Edits to a helical minibinder against NapF

Target, the gammaproteobacterial ferredoxin-type protein NapF: MSSSVTLSRRRLFKRDSQPLITLPWVSLEVDFIASCTRCEACVTACETNIIRHGDGGFPTIDFSQGECTFCQQCADACPEPIFDTTQTEPWPQQKVAVSQACLAHQGVYCRSCGELCEQEAISFKPGISSVPDINIADCTGCGACIAPCPTQAIAVIQTSEEDHV

Starting binder, 70 residues: SAERKFRRFQRMNRRMMHIMFRQFRMMKKQLAERGYSEEEIERMVRKVAKVQMKRMKEYYKEMKARILSQ

Predicted structure:
């Protein structure tokens, strides 16, 4: 029995796919794409309306609409064994990073992201020209800093090592 | 309005959750100082997290129903 689906088709499909911004508490032991049935229960359950249909109909988060409030409704609504709310980090590998579009990187005073971060994961050195410095270990991935950014300079990143994934 | 009260509640829930996440990190550090392995620490802290996450979920659902029933 051939287990190889046409490899070139799989490679082309993967090459065209964009990484999804994942939901909180997706189990690290679960392949989300393989397990999700695209049933939309999590989209309906999200009360800040940040979960939407992504590529292939899989749910993804759009933090331009708001932030995660950690209500657990998406995990509770999912009928599949995808979520593990006993994980003490809701996004252990999904954090945020600041790009060069940031006003502070352009010499314009701005500290909005730091003022909105309840983890105090975003810091600024003293002075008017300081750029935001994100402590990845303290970031929960909640997205509260993203929508208020005037130049949309803050984006989700994956922080896992690039050695195998 | 009920919508305004609910939004305020959502922000409060996010703050409470962040406090709890910080407490989990502190607990892990304290257990590491006592010589527990990473596997033991994860198991122990997950037991605490299981109880707390269930309580937070139940509280959230109850408060949402009360606020939005106005």
């Amino acid at each position: 029995m051939s287990s190889s689906v046409t490899l070139s088709r799989r490679r082309l499909f993967k090459r065209d796919s964009q990484p999804l911004i994942t939901l909180p508490w997706v189990s690290l032991e679960v392949d989300f794409i393989a397990s999700c049935t695209r049933c939309e229960a999590c989209v309906t359950a999200c009360e800040t309306n940040i979960i939407r249909h992504g590529d292939g109909g899989f749910p993804t988060i759009d933090f331009s609409q708001g932030e995660c409030t950690f209500c657990q409704q998406c995990a509770d609504a999912c009928p599949e064994p995808i979520f593990d709310t006993t994980q003490t980090e809701p996004w252990p590998q999904q954090k945020v990073a600041v790009s060069q579009a940031c006003l502070a990187h352009q010499g314009v005073y701005c500290r909005s992201c730091g003022e909105l971060c309840e983890q105090e994961a975003i810091s600024f050195k003293p002075g008017i020209s300081s750029v935001p410095d994100i402590n990845i270990a303290d970031c929960t991935g909640c997205g509260a800093c993203i929508a208020p950014c005037p130049t949309q300079a803050i984006a989700v990143i994956q922080t896992s090592e690039e050695d195998h994934v | 309005s009920a919508e305004r009260k609910f939004r305020r509640f959502q922000r409060m829930n996010r703050r409470m959750m962040h406090i709890m996440f910080r407490q989990f990190r502190m607990m892990k550090k304290q257990l590491a100082e006592r010589g527990y392995s990473e596997e033991e620490i994860e198991r122990m802290v997950r037991k605490v997290a299981k109880v707390q996450m269930k309580r937070m979920k139940e509280y959230y659902k109850e408060m949402k129903a009360r606020i939005l029933s106005q």

The site was mostly loop. The binder's first helix lay across NapF's Trp25 and Phe70 and reached Glu118 and Gln119, while its second met Glu47, Cys71 to Gln73, Asp76 and the Asp84 to Gln87 stretch. However plausible they seem, the structures and binding effects here were all computed, not measured.

1. Phe6→Tyr, Asn13→His and Met17→Tyr together left predicted binding about the same. Tyr6 hydrogen-bonded to NapF's Glu47, and His13 kept the bond to its Thr69 backbone. Tyr17 preserved methionine's packing on the target's Trp25 and Phe70, adding hydrogen bonds to Gln72 and the Phe70 backbone. The extra bonds brought no net gain, and the starting design remained the running best.

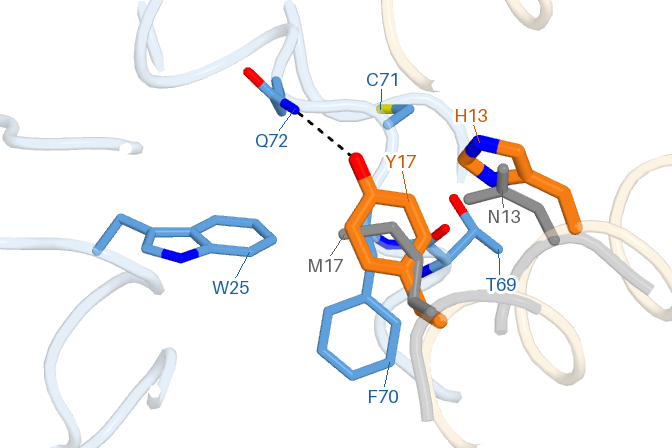
Met17→Tyr and Asn13→His near NapF's Trp25, Thr69, Phe70 and Gln72, with old side chains gray, new ones orange and target residues blue. Here and below, any dashes link polar atoms that lie close in one sampled model; the description keeps to bonds found in a majority of the models.

2. Asn13→Lys with Lys50→Ile was predicted to impair binding. Asn13 had bonded to NapF's Thr69 backbone, and Lys50 had rested against its Thr86. The variant could not be placed reliably on the target, so contacts offered no explanation. Both edits were dropped.

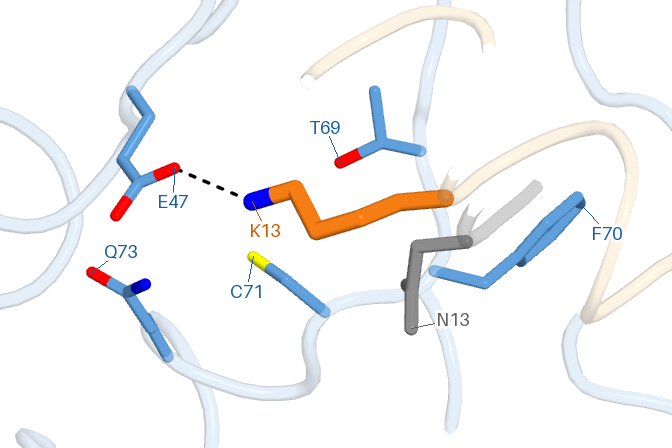
Asn13→Lys beside the target's Thr69, Phe70 and Cys71.

3. For Arg7→Glu, Asn13→Lys and Tyr60→Phe, the predicted effect was negative. Again the binding geometry was uncertain. Arg7 had made no lasting contact, but phenylalanine lacks the hydroxyl that Tyr60 offered NapF's Glu47. Lys13, shared with the previous variant, was also a suspect, though never tested alone. None was kept.

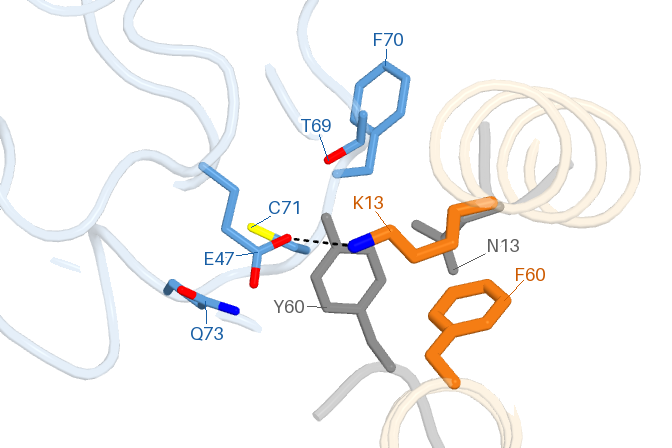
Asn13→Lys and Tyr60→Phe with NapF's Glu47, Thr69 and Cys71.

4. Ala49→Trp was computed to be strongly favorable. Alanine, on the second helix, had only grazed the target's Thr86 and Thr88. Tryptophan lay against NapF's Trp25, Thr86, Gln87 and Thr88 and hydrogen-bonded to the backbone at Thr85 and Gln87. The indole probably filled vacant space while supplying a donor to the loop. This became the running best.

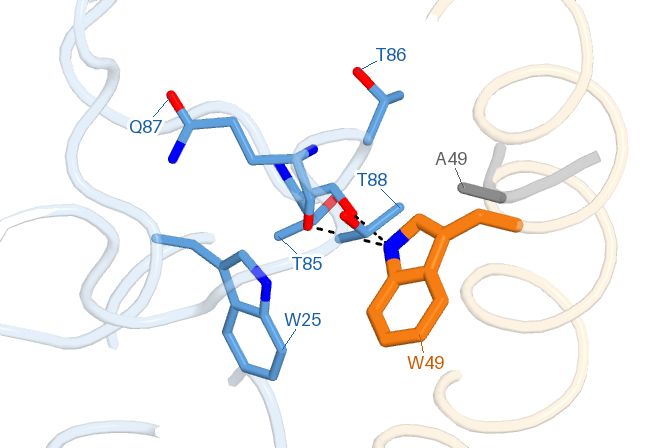
Ala49→Trp next to the target's Trp25 and Thr85 to Thr88.

5. Tyr60→Arg was computed to be unfavorable and was discarded. Tyrosine had packed against NapF's Glu47 and Cys71 and hydrogen-bonded to Glu47. Arginine kept Cys71 and bonded to its backbone but, despite the complementary charge, lost Glu47. A rigid ring seemed to suit this spot better than a flexible cation.

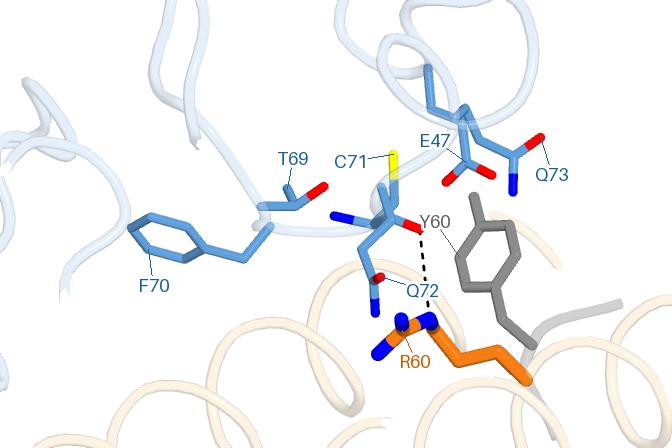
Tyr60→Arg among NapF's Glu47, Cys71 and Gln73.

6. Arg25→Thr with Trp49→Arg was predicted to weaken binding. The binder adopted a different pose, with neither new residue steadily touching the target. Gone were Arg25's links to NapF's Gln119 and Asp138 and all of Trp49's loop contacts. Either loss could have been responsible, and the running best stood.

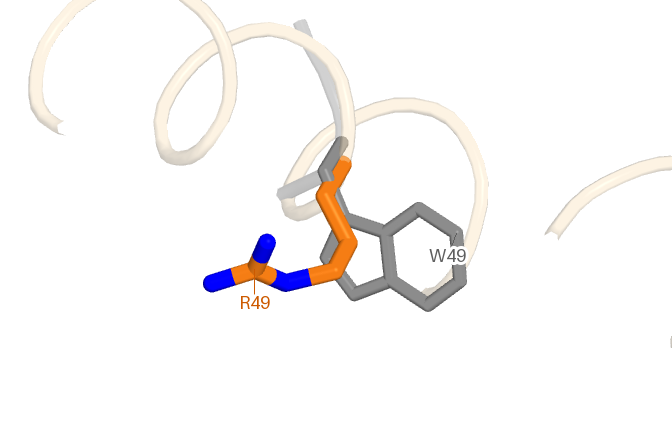
Trp49→Arg, with the old binder laid onto the new pose and no target residue near enough to draw.

7. The predicted effect of Gln10→Tyr was negative, so glutamine stayed. It had packed on NapF's Thr69, whereas tyrosine packed on and hydrogen-bonded to Glu47. The binder's Phe6 meanwhile lost Glu47, and its Phe21 lost the target's Trp25. The larger ring may have displaced existing contacts in making its own.

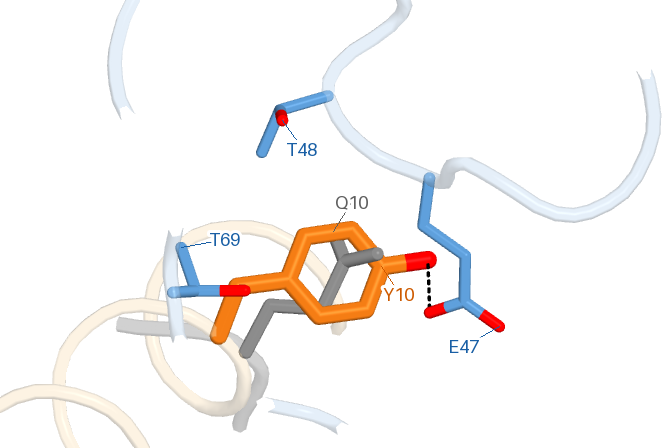
Gln10→Tyr near the target's Glu47, Thr48 and Thr69.

8. Trp49→Phe with Tyr60→Phe was predicted to impair binding severely. No dependable model of the complex emerged, and neither edit was retained. Both positions stayed aromatic but lost their hydrogen-bond donors, suggesting that a ring alone was insufficient at one or both.

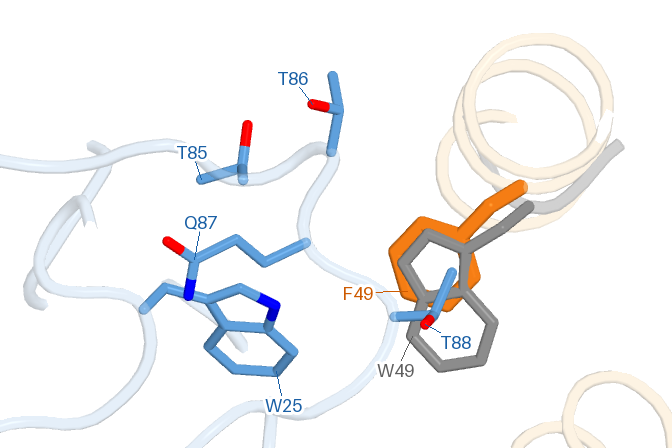
Trp49→Phe beside NapF's Trp25 and Thr85 to Thr88.

9. Phe6→Leu was computed to be roughly neutral. Phenylalanine, near the binder's N terminus, had leaned on NapF's Glu47, while leucine made no persistent contact. That packing apparently contributed little. The running best kept Phe6.

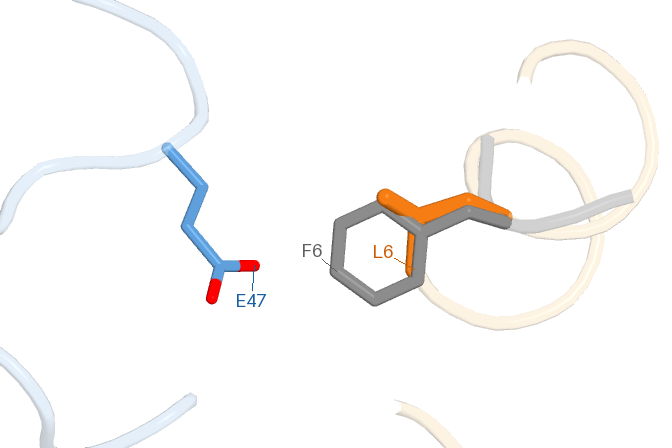
Phe6→Leu with the target's Glu47.

10. His18→Arg and Tyr60→His together had a strongly negative predicted effect. His18 had nestled against NapF's Phe70, Glu118 and Cys142 and hydrogen-bonded to Gln119; arginine retained only Glu118. His60 kept the bond to the target's Glu47 but no longer packed on it. The binder's Arg15 also lost its salt bridge to Glu118. Either edit could have contributed, and both were left behind.

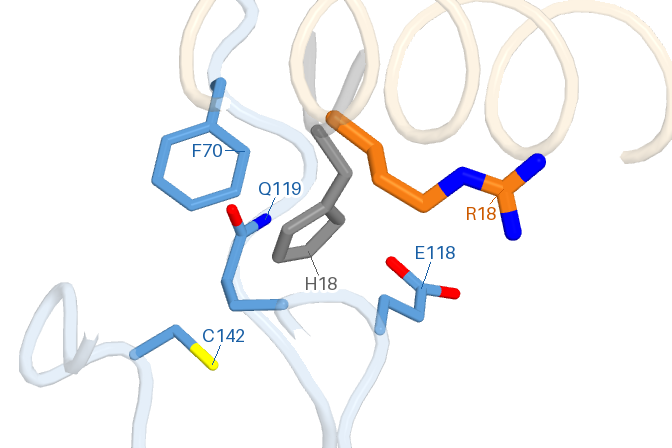
His18→Arg amid NapF's Phe70, Glu118, Gln119 and Cys142.

11. Ile41→Val with Lys47→Glu was predicted to improve binding. Neither of these second-helix positions held a steady target contact, before or after. Elsewhere, the binder's Arg46 gained a bond to NapF's Thr86 backbone and its Tyr60 picked up Gln73. Any benefit was presumably indirect, and the contacts did not reveal its cause. Both edits entered the running best.

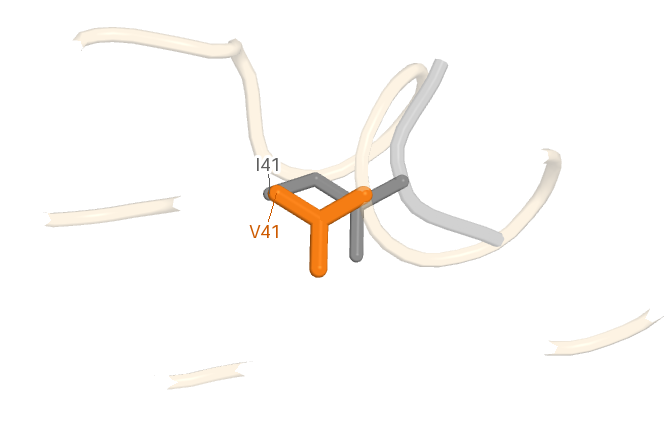
Ile41→Val, with no target residue close enough to show.

12. Asn13→His, His18→Ala and Met53→Lys made little difference to predicted binding and were not adopted. His13 lost the bond to NapF's Thr69 and merely brushed that loop. Ala18 gave up the target's Phe70 and Cys142 but kept Glu118 and a backbone bond to Gln119. Lys53, like methionine, packed on NapF's Trp25 and bonded to Gln72. The imidazole at 18 thus looked dispensable, at least in this combination.

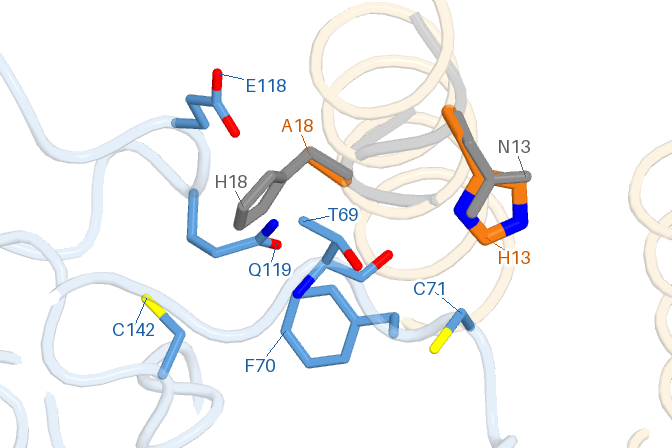
His18→Ala and Asn13→His near the target's Thr69, Phe70, Glu118 and Gln119.

13. Met12→His, His18→Arg and Glu58→Lys were computed to be highly unfavorable. Binder positions 12 and 58 stayed clear of the interface. Arg18 formed a salt bridge with NapF's Glu67 but left Phe70 and Cys142, and the binder's Arg14 and Arg22 lost links to Glu118. With both Arg18 variants faring much worse and alanine tolerated, a long cation may have disturbed this arginine-rich face. The running best was unchanged.

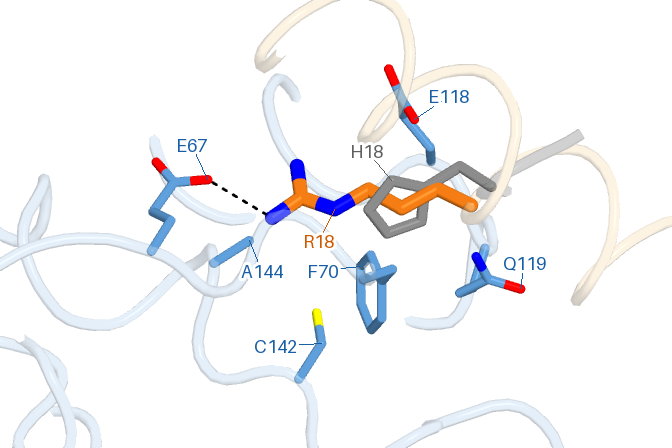
His18→Arg with NapF's Glu67, Phe70, Glu118 and Cys142.

14. The predicted effect of Asn13→His, Phe24→Tyr and Lys29→Arg was positive, and all three were carried forward. Position 13 moved its hydrogen bond from NapF's Thr69 backbone to that of Phe70. Arg29 made a salt bridge to the target's Asp138 that lysine had not, while position 24 had no stable contact either way. The binder's Trp49 lost its packing on NapF's Trp25. No single edit could be credited.

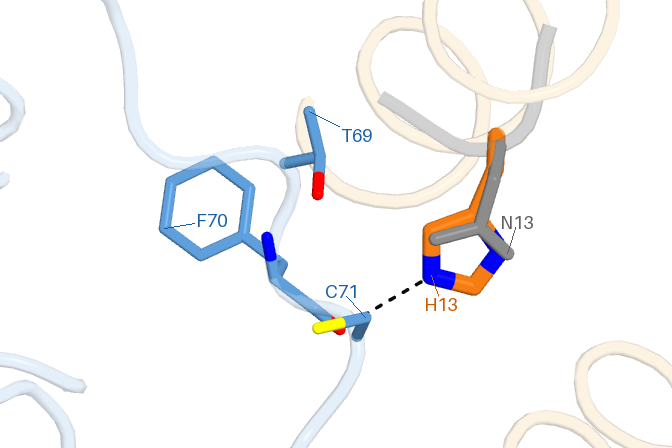
Asn13→His alongside the target's Thr69, Phe70 and Cys71.

15. Arg29→Lys, a reversion, scarcely changed predicted binding. The salt bridge to NapF's Asp138 dwindled to a glancing contact, so it was unlikely to explain the preceding gain. That left His13, Tyr24 or both as likelier sources, although His13 had appeared in two neutral variants. Arg29 stayed.

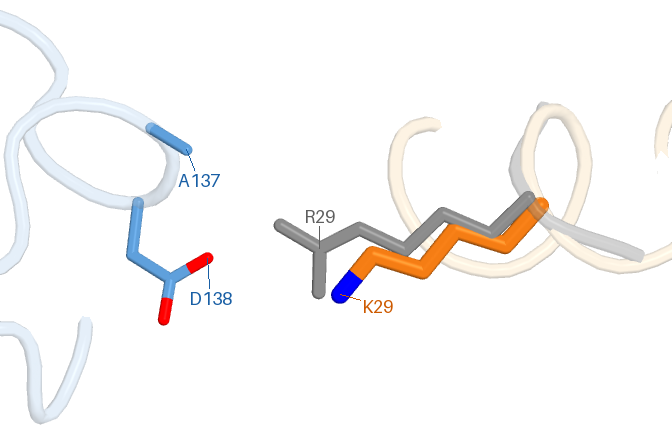
Arg29→Lys near NapF's Ala137 and Asp138.

16. Gln52→Glu, Met53→Lys and Tyr60→Arg were predicted to impair binding greatly. Position 52 remained out of contact, and Lys53 held on to NapF's Trp25 and Gln72. Arg60 now formed a salt bridge with the target's Glu47 but lost tyrosine's packing there. Having been unfavorable alone, it was the leading suspect, though the larger drop may have involved the other edits. None was kept.

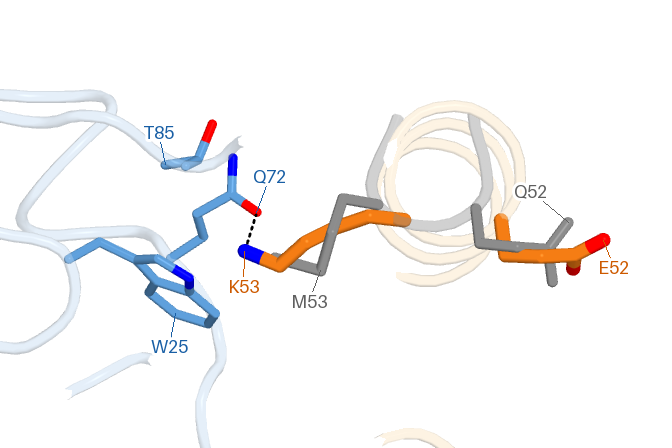
Met53→Lys and Gln52→Glu beside the target's Trp25, Gln72 and Thr85.

The best design overall was variant 14: SAERKFRRFQRMHRRMMHIMFRQYRMMKRQLAERGYSEEEVERMVREVWKVQMKRMKEYYKEMKARILSQ

It carried Asn13→His, Phe24→Tyr, Lys29→Arg, Ile41→Val, Lys47→Glu and Ala49→Trp. Its interface was modelled confidently, and its predicted binding was far better than the starting design's.

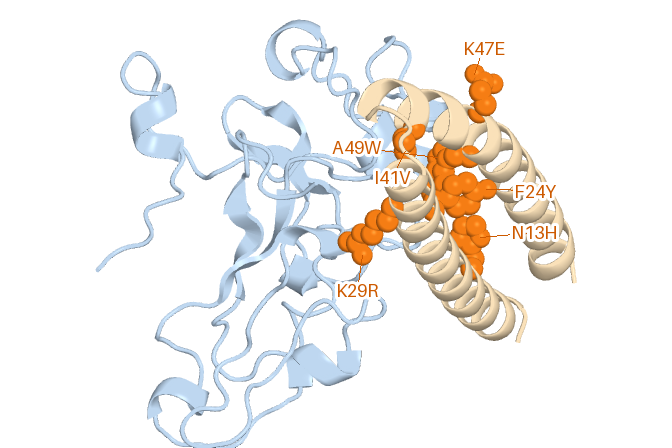
The final complex, with NapF pale blue, the binder pale orange and side chains that differ from the start as orange spheres.

The predictions favored, above all, a large ring with a hydrogen-bond donor at two binder positions: Trp49 against NapF's Thr85 to Thr88 loop, and Tyr60 against its Glu47 and Cys71. Every variant replacing either fared worse, though usually with other edits present. Between them, the binder's Met17, Phe21 and Met53 supplied nonpolar packing around the target's Trp25 and Phe70. Its Arg14, Arg15, Arg25, Arg46, Lys57, Lys61 and Lys64 paired with the surrounding target carboxylates, although their individual worth went untested.

On the binder's first helix, the models favored glutamine over tyrosine at 10 and accepted asparagine or histidine at 13 and histidine or alanine at 18, while positions 6 and 29 were forgiving. They argued against arginine at 60 and, less directly, against lysine at 13, arginine at 18 and removing the donors at 49 and 60. Even on this acidic surface, a new salt bridge or hydrogen bond was no assurance of better predicted binding, especially when it cost existing packing.